# Side-chain requirements of a nanobody against the UPF0235 protein EDD80_10818

The target was EDD80_10818, a bacterial protein of the UPF0235 family. The site comprised two largely hydrophobic helical segments, a short stretch of strand and neighbouring loops bearing acidic residues.

Target sequence: MIQPHAEGVILFLHIQPGASTTEVAGLYGDSLKIRVHAPPVDGKANKALLDFLTKLFDVPRSRVQLLKGETGRKKSVLIRGISLPAAKAVLPEK

Starting nanobody: QVQLVESGGGLVQPGGSLRLSCAASRSSISGYPAGWYRQAPGKERESVASHSSSGYTFYADSVKGRFTISRDNAKNTVYLQMNSLKPEDTAVYYCTTIRKTDEERSWGQGTQVTVSS

Modelled complex:
């Protein structure tokens, strides 16, 4: 779900587009499941996802970067300027 | 740095309710996640509820629908409303927070909750 990075953390996500609201939907295997309120056009869903993550982690948009999964439902995102323990504290725990 | 003090614990019968408070001082918690953990005798400390600075809440499955976390940033305080209490909720309840660059959580001293007939 989450790994350390030199500048912060990397999230591993499973995205469900076309939802009525954008929200954390729990855990899905080793990934964080996120419902995204956006049409199933990857560019729009990606923007909605990154905007949501800036609010969830309370970090500037410039600290949130899509690393992998430009298309498709499996994505990885870098969040800069946050420690691994602090990032885990924002997420649901198992 | 931040100092957390819990209150509101006590002895209650099954089915009863308690409201825990966590007063923070020396630093604001409004920009950081805050939450409640508990530890029963002989068990590991476990997450009960958490509240992001942006208002997202998460609950352990064992307390969903019965417990509600909230915060009042003006009072620098986090709350846990516990309803429909069960004997298995008996534990010391700890308030916790973590700043973005902290490598460890900050913890309160804990407040005892005992649910017994």
């Amino acid at each position: 779900m989450i790994q350390p990075h030199a500048e912060g953390v990397i999230l591993f996500l499973h995205i469900q587009p076309g939802a009525s609201t954008t929200e954390v939907a729990g855990l899905y295997g080793d990934s964080l499941k996120i419902r995204v309120h956006a049409p199933p056009v990857d560019g729009k869903a990606n923007k909605a996802l990154l905007d949501f993550l800036t609010k969830l982690f309370d970090v500037p948009r410039s600290r949130v970067q899509l690393l992998k999964g430009e298309t498709g439902r499996k994505k990885s995102v870098l969040i800069r300027g946050i420690s691994l323990p602090a990032a885990k504290a924002v997420l649901p725990e198992k | 740095q931040v100092q957390l003090v819990e209150s509101g614990g006590g002895l209650v019968q099954p089915g009863g309710s308690l409201r825990l408070s966590c007063a923070a001082s020396r630093s604001s918690i409004s920009g950081y996640p805050a939450g409640w953990y508990r530890q029963a005798p002989g068990k590991e400390r476990e997450s009960v509820a958490s509240h992001s600075s942006s208002g997202y809440t998460f609950y352990a499955d064992s307390v969903k629908g019965r417990f509600t976390i909230s915060r009042d940033n003006a009072k620098n305080t986090v709350y846990l409303q516990m309803n429909s209490l069960k004997p298995e909720d008996t534990a010391v309840y700890y308030c916790t927070t973590i700043r973005k660059t902290d490598e460890e959580r900050s913890w309160g001293q804990g407040t005892q909750v005992t649910v017994s007939s």

All structures, and all judgements of whether a swap strengthened or weakened binding, were computed rather than measured. Numbering is sequential along each chain and follows no antibody scheme.

In the starting model, the binder's CDR1 rested on target Ala89 and Val90, CDR2 covered a patch including target Phe52, Leu56 and Leu91, and CDR3 ran alongside target Ser83 and reached Asp58.

## 1. A34V/T57K/R99G/E104G

Of the four binder residues replaced, only Arg99 in CDR3 grazed the target, at Ala86. Modeling suggested that the binder lost much of its affinity, and the starting design was kept. The variant could not be placed reliably, and the original contacts did not explain the loss, although two new glycines may have made CDR3 too flexible.

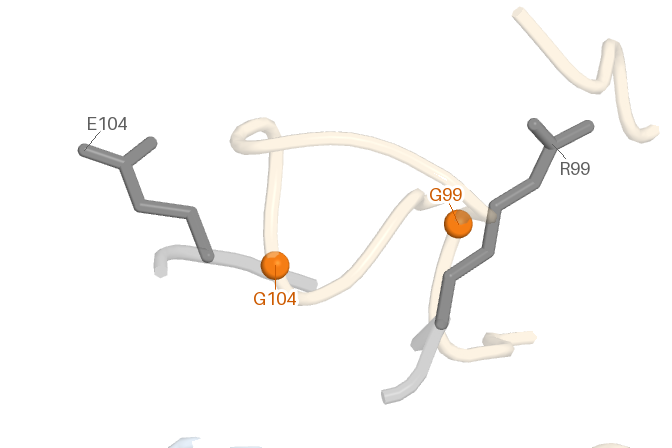
E104G and R99G overlaid on the earlier pose, with old side chains gray and new ones orange; target residues, blue in other close-ups, are too distant to appear. In every panel, a dashed line is a polar contact in that particular model; some don't hold up in repeat predictions, and the text doesn't count them.

## 2. G31N/S52F/F58L/D102E

Binder Phe58 lay against target Val24, Leu91 and Pro92, while the backbone of binder Asp102 hydrogen-bonded to target Ser83. Binder Gly31 and Ser52 brushed target Asp58 and Leu56, respectively. Predicted affinity turned out far lower. No dependable binding geometry emerged, so the loss could not be assigned to any one swap.

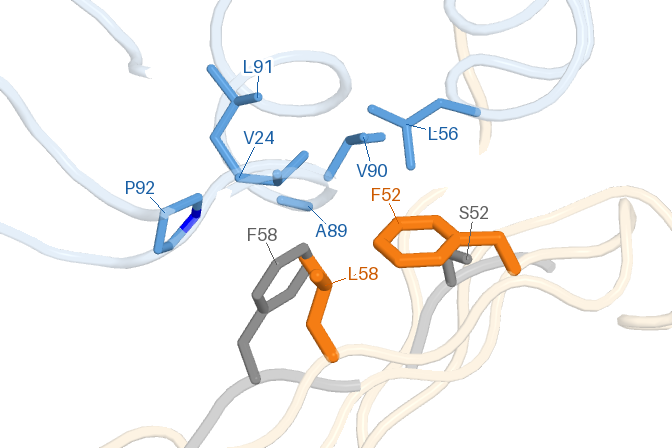
F58L and S52F with target Val24, Leu56 and Ala89 to Pro92.

## 3. S52I/Y56F

In CDR2, Ser52 lightly touched target Leu56, and Tyr56 packed against target Phe52 and Leu56. The variant was predicted to bind less tightly than the best design so far. Its placement was uncertain; either the added bulk at position 52 or the missing hydroxyl at position 56 could have been responsible.

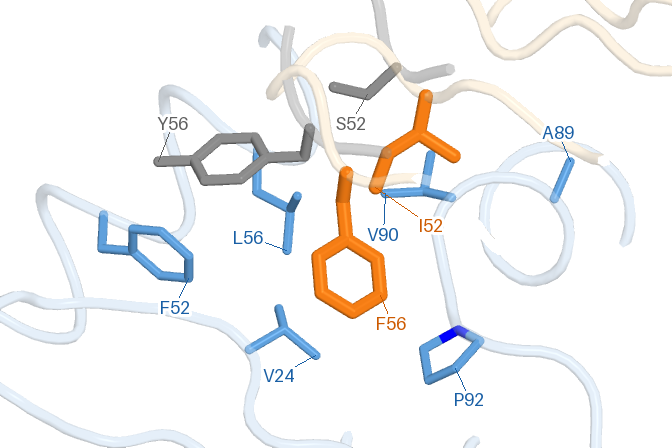
Y56F and S52I near target Phe52, Leu56 and Val90.

## 4. R99W/K100L

Binder Arg99 only skimmed target Ala86, but its neighbour Lys100 was closely engaged. The lysine formed a salt bridge with target Asp58, hydrogen-bonded to that residue's backbone and lay along target Val59 and Ile82, while its own backbone paired with target Ser83. Computed affinity after the swaps was greatly reduced. No reliable complex was obtained, but leucine offers neither a charge nor a side-chain hydrogen bond, which plausibly contributed.

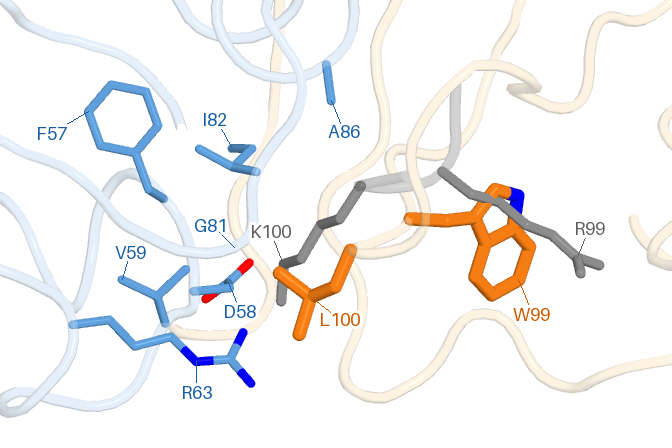
K100L and R99W with target Asp58, Val59, Ile82 and Ala86.

## 5. R99S/K100Q/T101S/D102L

This round rewrote the CDR3 stretch beside target Ser83, including the lysine that bridged to target Asp58. It was a large predicted loss for binding, and the new contacts were unresolved. Glutamine can donate hydrogen bonds but is neutral, so the lost charge was one possible cause among several.

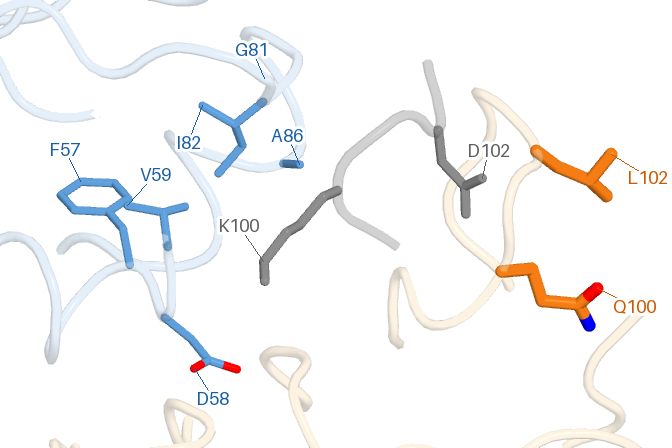
K100Q and D102L overlaid on the earlier pose, near target Asp58, Val59 and Ile82.

## 6. S53Y/Y56N/I98V/K100R

Binder Tyr56 covered target Phe52 and Leu56, and binder Ile98 covered target Pro85 and Ala86. Target Asp58 was held by binder Lys100 and grazed by binder Ser53. Modeling suggested a steep fall in affinity, with no trustworthy pose. Keeping a positive charge at position 100 was not sufficient here, perhaps because asparagine and valine both offered less hydrophobic surface.

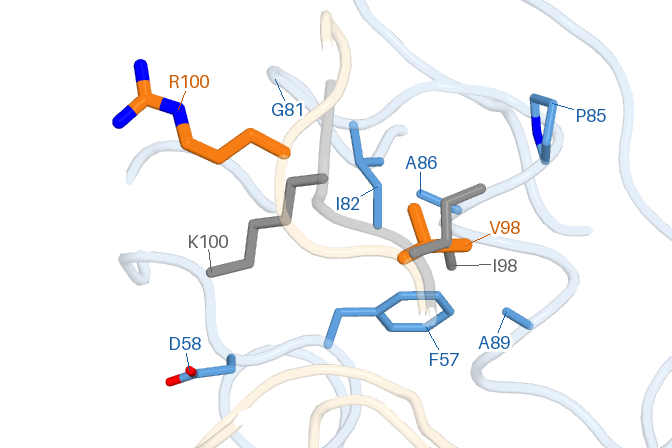
K100R and I98V overlaid on the earlier pose, near target Asp58, Pro85 and Ala86.

## 7. F58W/K100A/D102L/R105I

Binder Lys100 and Arg105 formed salt bridges with target Asp58 and Glu93, respectively. Binder Phe58 occupied the patch around target Leu91, and binder Asp102 bonded through its backbone to target Ser83. Modelled affinity turned out much lower. The variant's position remained unsettled, but removing both bridging charges was a reasonable explanation.

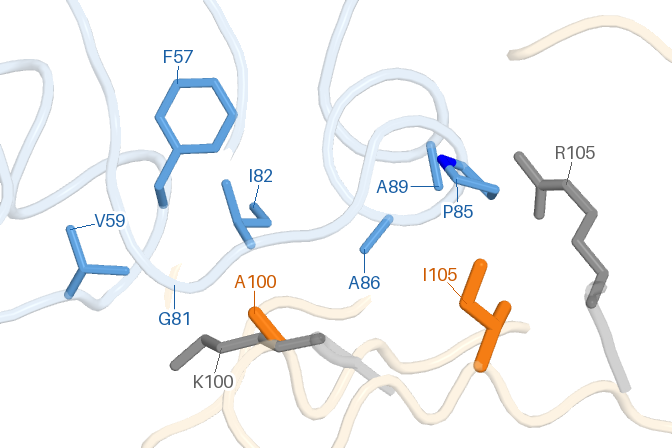
K100A and R105I with target Val59, Ile82, Pro85 and Ala89.

## 8. F58Y/D102H

The ring of binder Phe58 contacted target Val24, Leu91 and Pro92, whereas binder Asp102 met target Ser83 through its backbone. The new complex was expected to be less tight than that of the best design so far. Its contacts could not be read with confidence. A hydroxyl may have suited the nonpolar patch poorly, or histidine may have disturbed CDR3.

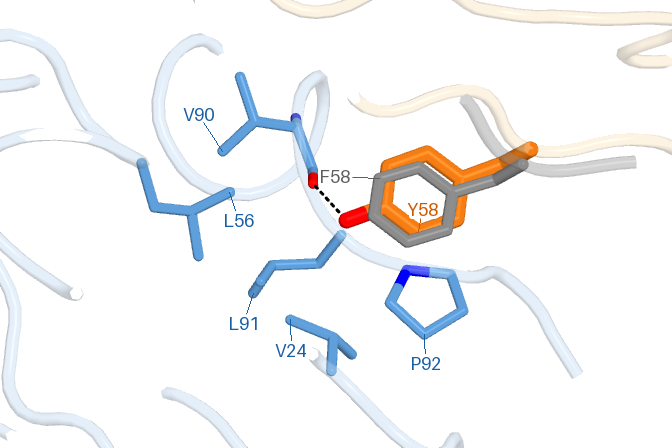
F58Y with target Val24, Leu91 and Pro92.

## 9. S54T/E103T

Ser54 in CDR2 hydrogen-bonded to the backbone of target Lys55, and Glu103 in CDR3 lay marginally against target Ser83 and Pro85. Predicted affinity improved, and both swaps were carried forward.

Binder Thr54 kept the hydrogen bond and added packing against target Asp58, while binder Thr103 only brushed target Pro85. Binder Phe58 also exchanged target Pro92 for Val90. Threonine's extra methyl group may have added contact without sacrificing the hydroxyl, although removing a negative charge near an acidic site could equally have helped.

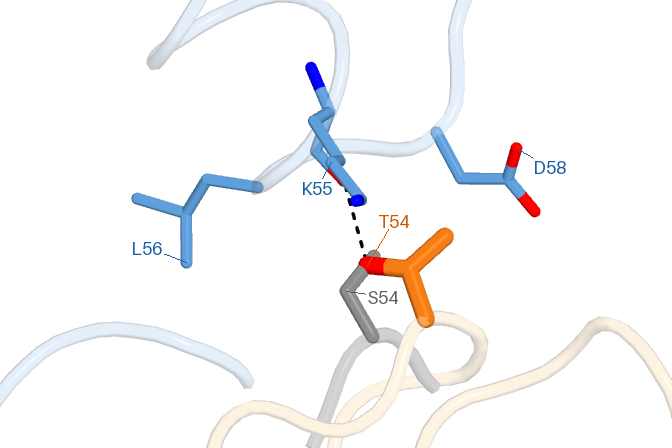
S54T with target Lys55, Leu56 and Asp58.

## 10. S52Y/T54Y/Y56D/K100F

Binder Ser52 grazed target Leu56 and Val90, binder Tyr56 rested on target Phe52, Lys55 and Leu56, and binder Thr54 and Lys100 both touched target Asp58. Replacing all four was a large computed loss for binding. No credible pose resulted. Three new rings may have crowded the interface, and aspartate would probably have matched the hydrophobic helix face poorly.

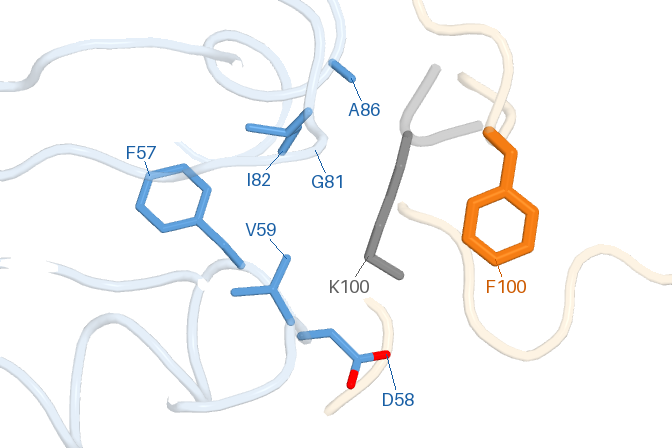
K100F overlaid on the earlier pose, near target Phe57, Asp58 and Ile82.

## 11. P33I/S53R

Pro33 in CDR1 sat on target Ala89 and Val90, and Ser53 in CDR2 by now hydrogen-bonded to target Asp58. Modeling suggested that the binder gained affinity, and this variant became the best design so far.

Binder Ile33 retained the proline's contacts and extended to target Ala86, while binder Arg53 formed a salt bridge with target Asp58. Binder Ser50 gained a hydrogen bond to the backbone of target Ala89, and binder Lys100 shifted from target Val59 to Ile82. Fuller coverage of the helix and better charge pairing were both plausible reasons, but their contributions could not be separated.

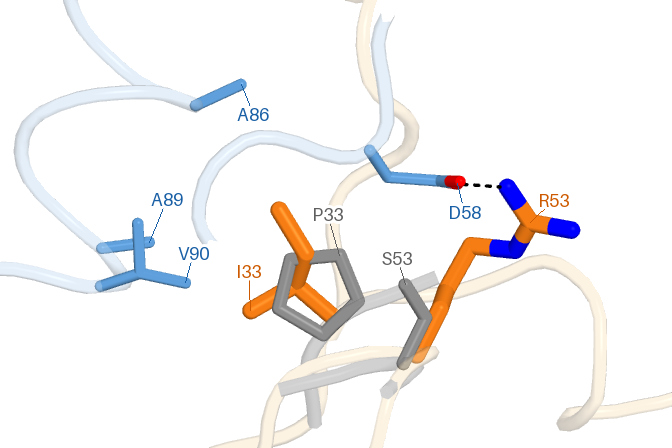
P33I and S53R with target Asp58, Ala86, Ala89 and Val90.

## 12. S50D/T101P/T103I/R105G

Binder Ser50 bonded to the backbone of target Ala89. The three CDR3 residues made only glancing contacts among target Gly81, Ser83, Pro85 and Ala89. Predicted affinity turned out far lower, and the complex was poorly defined. Aspartate cannot normally donate a hydrogen bond as serine does, and proline may have distorted the CDR3 backbone beside target Ser83.

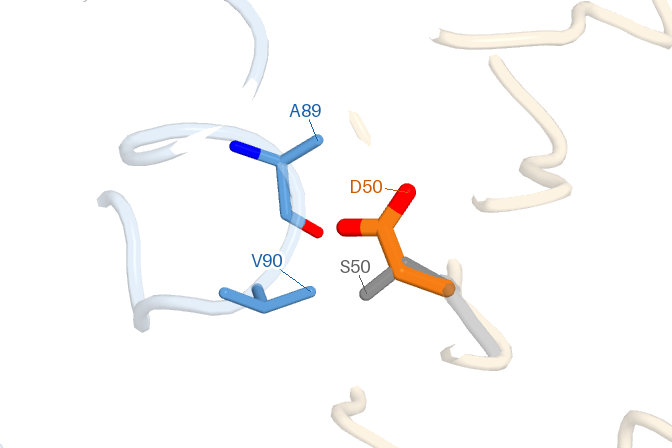
S50D overlaid on the earlier pose, beside target Ala89 and Val90.

## 13. S28N/S52T/F58L/R105L

Binder Phe58 now lay against target Val24, Leu56 and Val90, the last two also grazed by binder Ser52. Binder Arg105 skimmed target Pro85 and Ala89, and binder Ser28 had no stable partner. The variant was predicted to bind more tightly than the best design so far and replaced it.

Binder Thr52 packed against target Val90, and binder Leu58 against target Leu91 and Pro92; the other two new residues made no lasting contact. Binder Arg53 added packing with target Asp58, while binder Tyr56 left target Lys55. A better fit of CDR2 seemed the likeliest reason. F58L had also appeared in round 2, showing that a losing combination need not rule out each of its members.

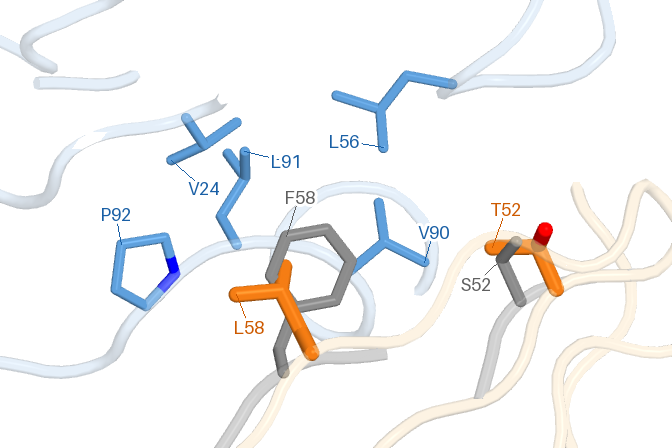
F58L and S52T with target Val90, Leu91 and Pro92.

## 14. L58A/I98L

Binder Leu58 covered target Leu91 and Pro92, and binder Ile98 covered target Pro85 and Ala86. Computed affinity after the swaps was sharply reduced.

Binder Leu98 kept the same partners, but binder Ala58 scarcely reached its patch, and framework Ser47 lost a backbone hydrogen bond to target Glu93. The contacts pointed to the shortened side chain at position 58, although altered branching at position 98 could not be excluded.

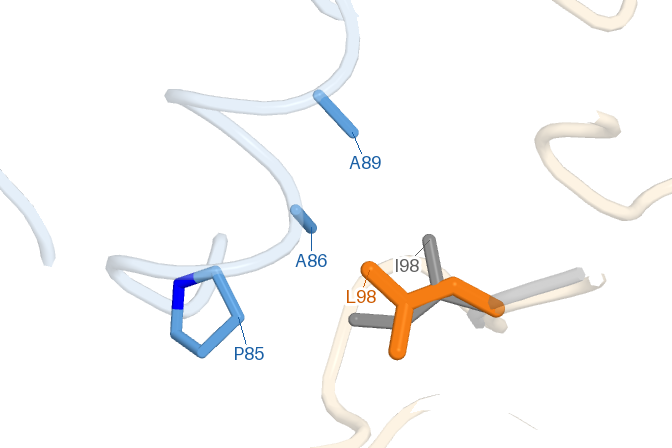
I98L with target Pro85, Ala86 and Ala89.

## 15. Y56E/K100F

Binder Tyr56 rested on target Phe52 and Leu56, and binder Lys100 engaged target Asp58, Ile82 and Ser83. The pair of swaps was a large predicted loss for binding.

Binder Glu56 retained only target Leu56. Binder Phe100 kept the backbone bonds and packed more widely, adding target Phe57 and Val59, but lost the polar bonds to target Asp58. Binder Ser47 also parted from target Glu93. The added packing apparently could not offset the loss of the charge at position 100 together with the ring at position 56.

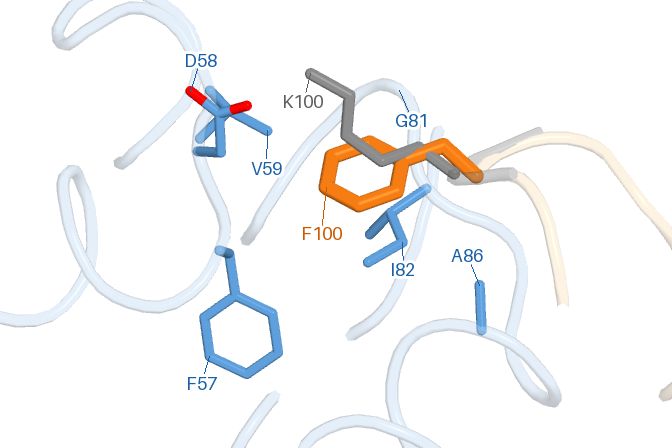
K100F with target Phe57, Asp58, Val59 and Ile82.

## 16. T52F/R53Q

Binder Thr52 touched target Val90, and binder Arg53 formed a salt bridge with target Asp58. Modeling suggested that the binder lost affinity.

Binder Phe52 spread over target Leu56, Phe57, Ala89 and Val90, while binder Gln53 stayed against target Asp58 without the bridge. Binder Ile33 moved from target Val90 to Ala89, and binder Ser47 from target Glu93 to Pro92. The lost charge, or displacement of neighbours by the ring, may have outweighed the new contacts.

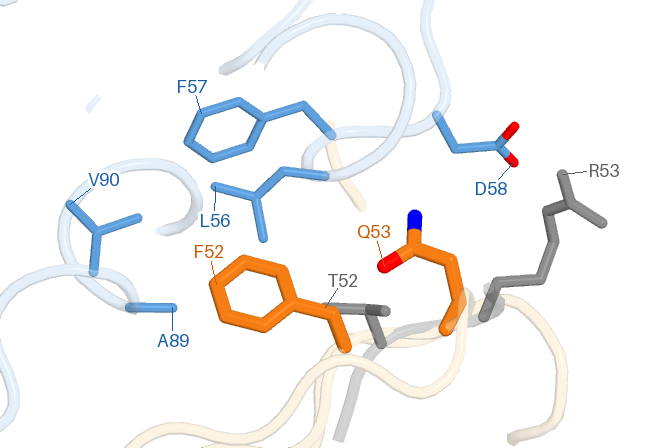
T52F and R53Q with target Leu56, Asp58 and Val90.

## 17. Y56F/I98F

Binder Tyr56 lay on one target helix at Phe52 and Leu56, and binder Ile98 on the other at Pro85 and Ala86. Modelled affinity turned out much lower.

Binder Phe56 kept its partners and added target Lys55, whereas binder Phe98 slid from target Pro85 to Ala89. Binder Ile33 lost target Ala86, and binder Ser47 lost its bond to target Glu93. Crowding at position 98 was plausible, but Y56F had also featured in the predicted loss of round 3, so the hydroxyl may have mattered.

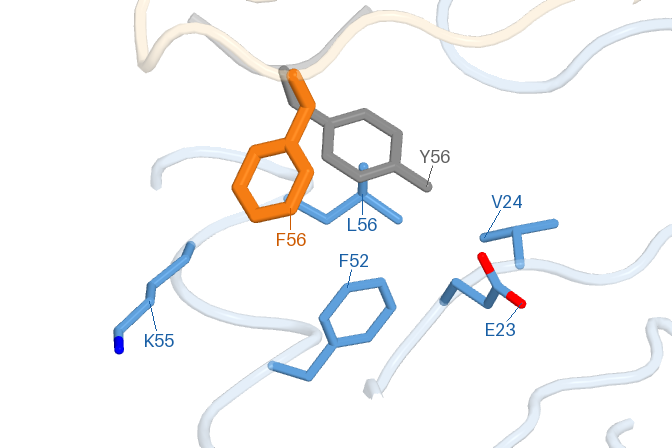
Y56F with target Phe52, Lys55 and Leu56.

## 18. R99W/K100L

These swaps were now applied to the updated binder, whose Arg99 still grazed target Ala86 and whose Lys100 bridged to target Asp58. The variant was predicted to bind less tightly than the best design so far.

Binder Trp99 remained peripheral. Binder Leu100 kept target Ile82 and the backbone bonds to target Ser83 but lost its hold on target Asp58, and binder Ser47 again left target Glu93. The penalty was milder than in round 4, possibly because binder Arg53 now gave the aspartate another partner.

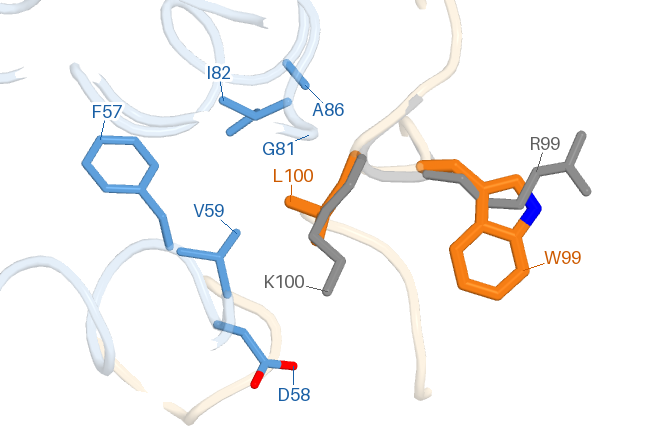
K100L and R99W near target Asp58, Ile82 and Ala86.

## 19. R53Q/K100F/D102T/E104D

Binder Arg53 and Lys100 both paired with target Asp58, binder Asp102 bonded to target Ser83, and binder Glu104 had no regular contact. Predicted affinity was greatly reduced. The variant could not be positioned reliably, but the result was consistent with the removal of both positive partners of target Asp58.

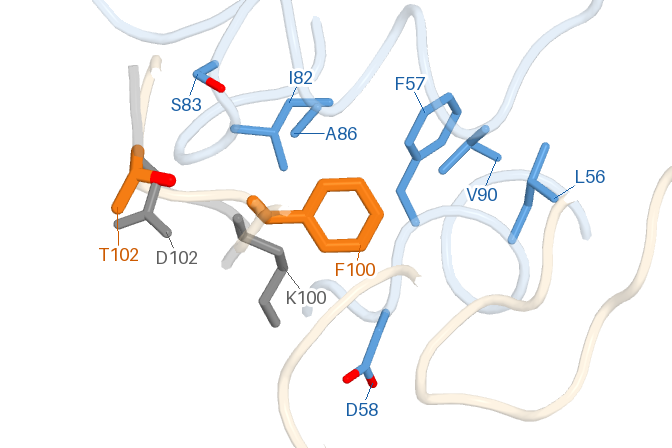
K100F and D102T with target Asp58, Ile82 and Ser83.

## The resulting design and what the target favored

The best design overall came from round 13 and carried S28N/P33I/S52T/S53R/S54T/F58L/E103T/R105L. It was predicted to bind far better than the starting nanobody, although its interface was modelled with only moderate confidence.

Final sequence: QVQLVESGGGLVQPGGSLRLSCAASRSNISGYIAGWYRQAPGKERESVASHTRTGYTLYADSVKGRFTISRDNAKNTVYLQMNSLKPEDTAVYYCTTIRKTDTELSWGQGTQVTVSS

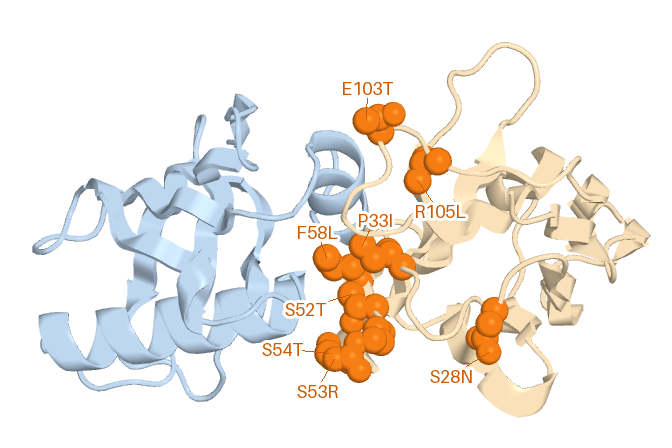
The final complex, with the target pale blue, the binder pale orange and side chains that differ from the start as orange spheres.

Because every round combined swaps, preferences at single positions remained inferences. The predictions favored two positive binder side chains, Arg53 and Lys100, around target Asp58. Every variant that replaced Lys100 fared worse, including one with arginine.

On the nonpolar surface, they favored medium-sized aliphatic binder residues: Ile33 on target Ala86 and Val90, Ile98 on target Pro85 and Ala86, and Leu58 on target Leu91 and Pro92. Binder Tyr56 supplied the aromatic cover for target Phe52 and Leu56. Small hydroxyl-bearing residues suited binder positions 50, 52 and 54, where they bonded to the target backbone or fitted against target Val90. Backbone hydrogen bonds from binder positions 100 and 102 to target Ser83, and from position 47 to target Glu93, completed the interface.

The predictions disfavored combinations that put acidic residues at binder positions 50 or 56, shortened position 58 to alanine, or introduced glycine or proline into CDR3. They also disfavored those with aromatic rings at positions 52, 98 or 100, even when the ring touched more of the target.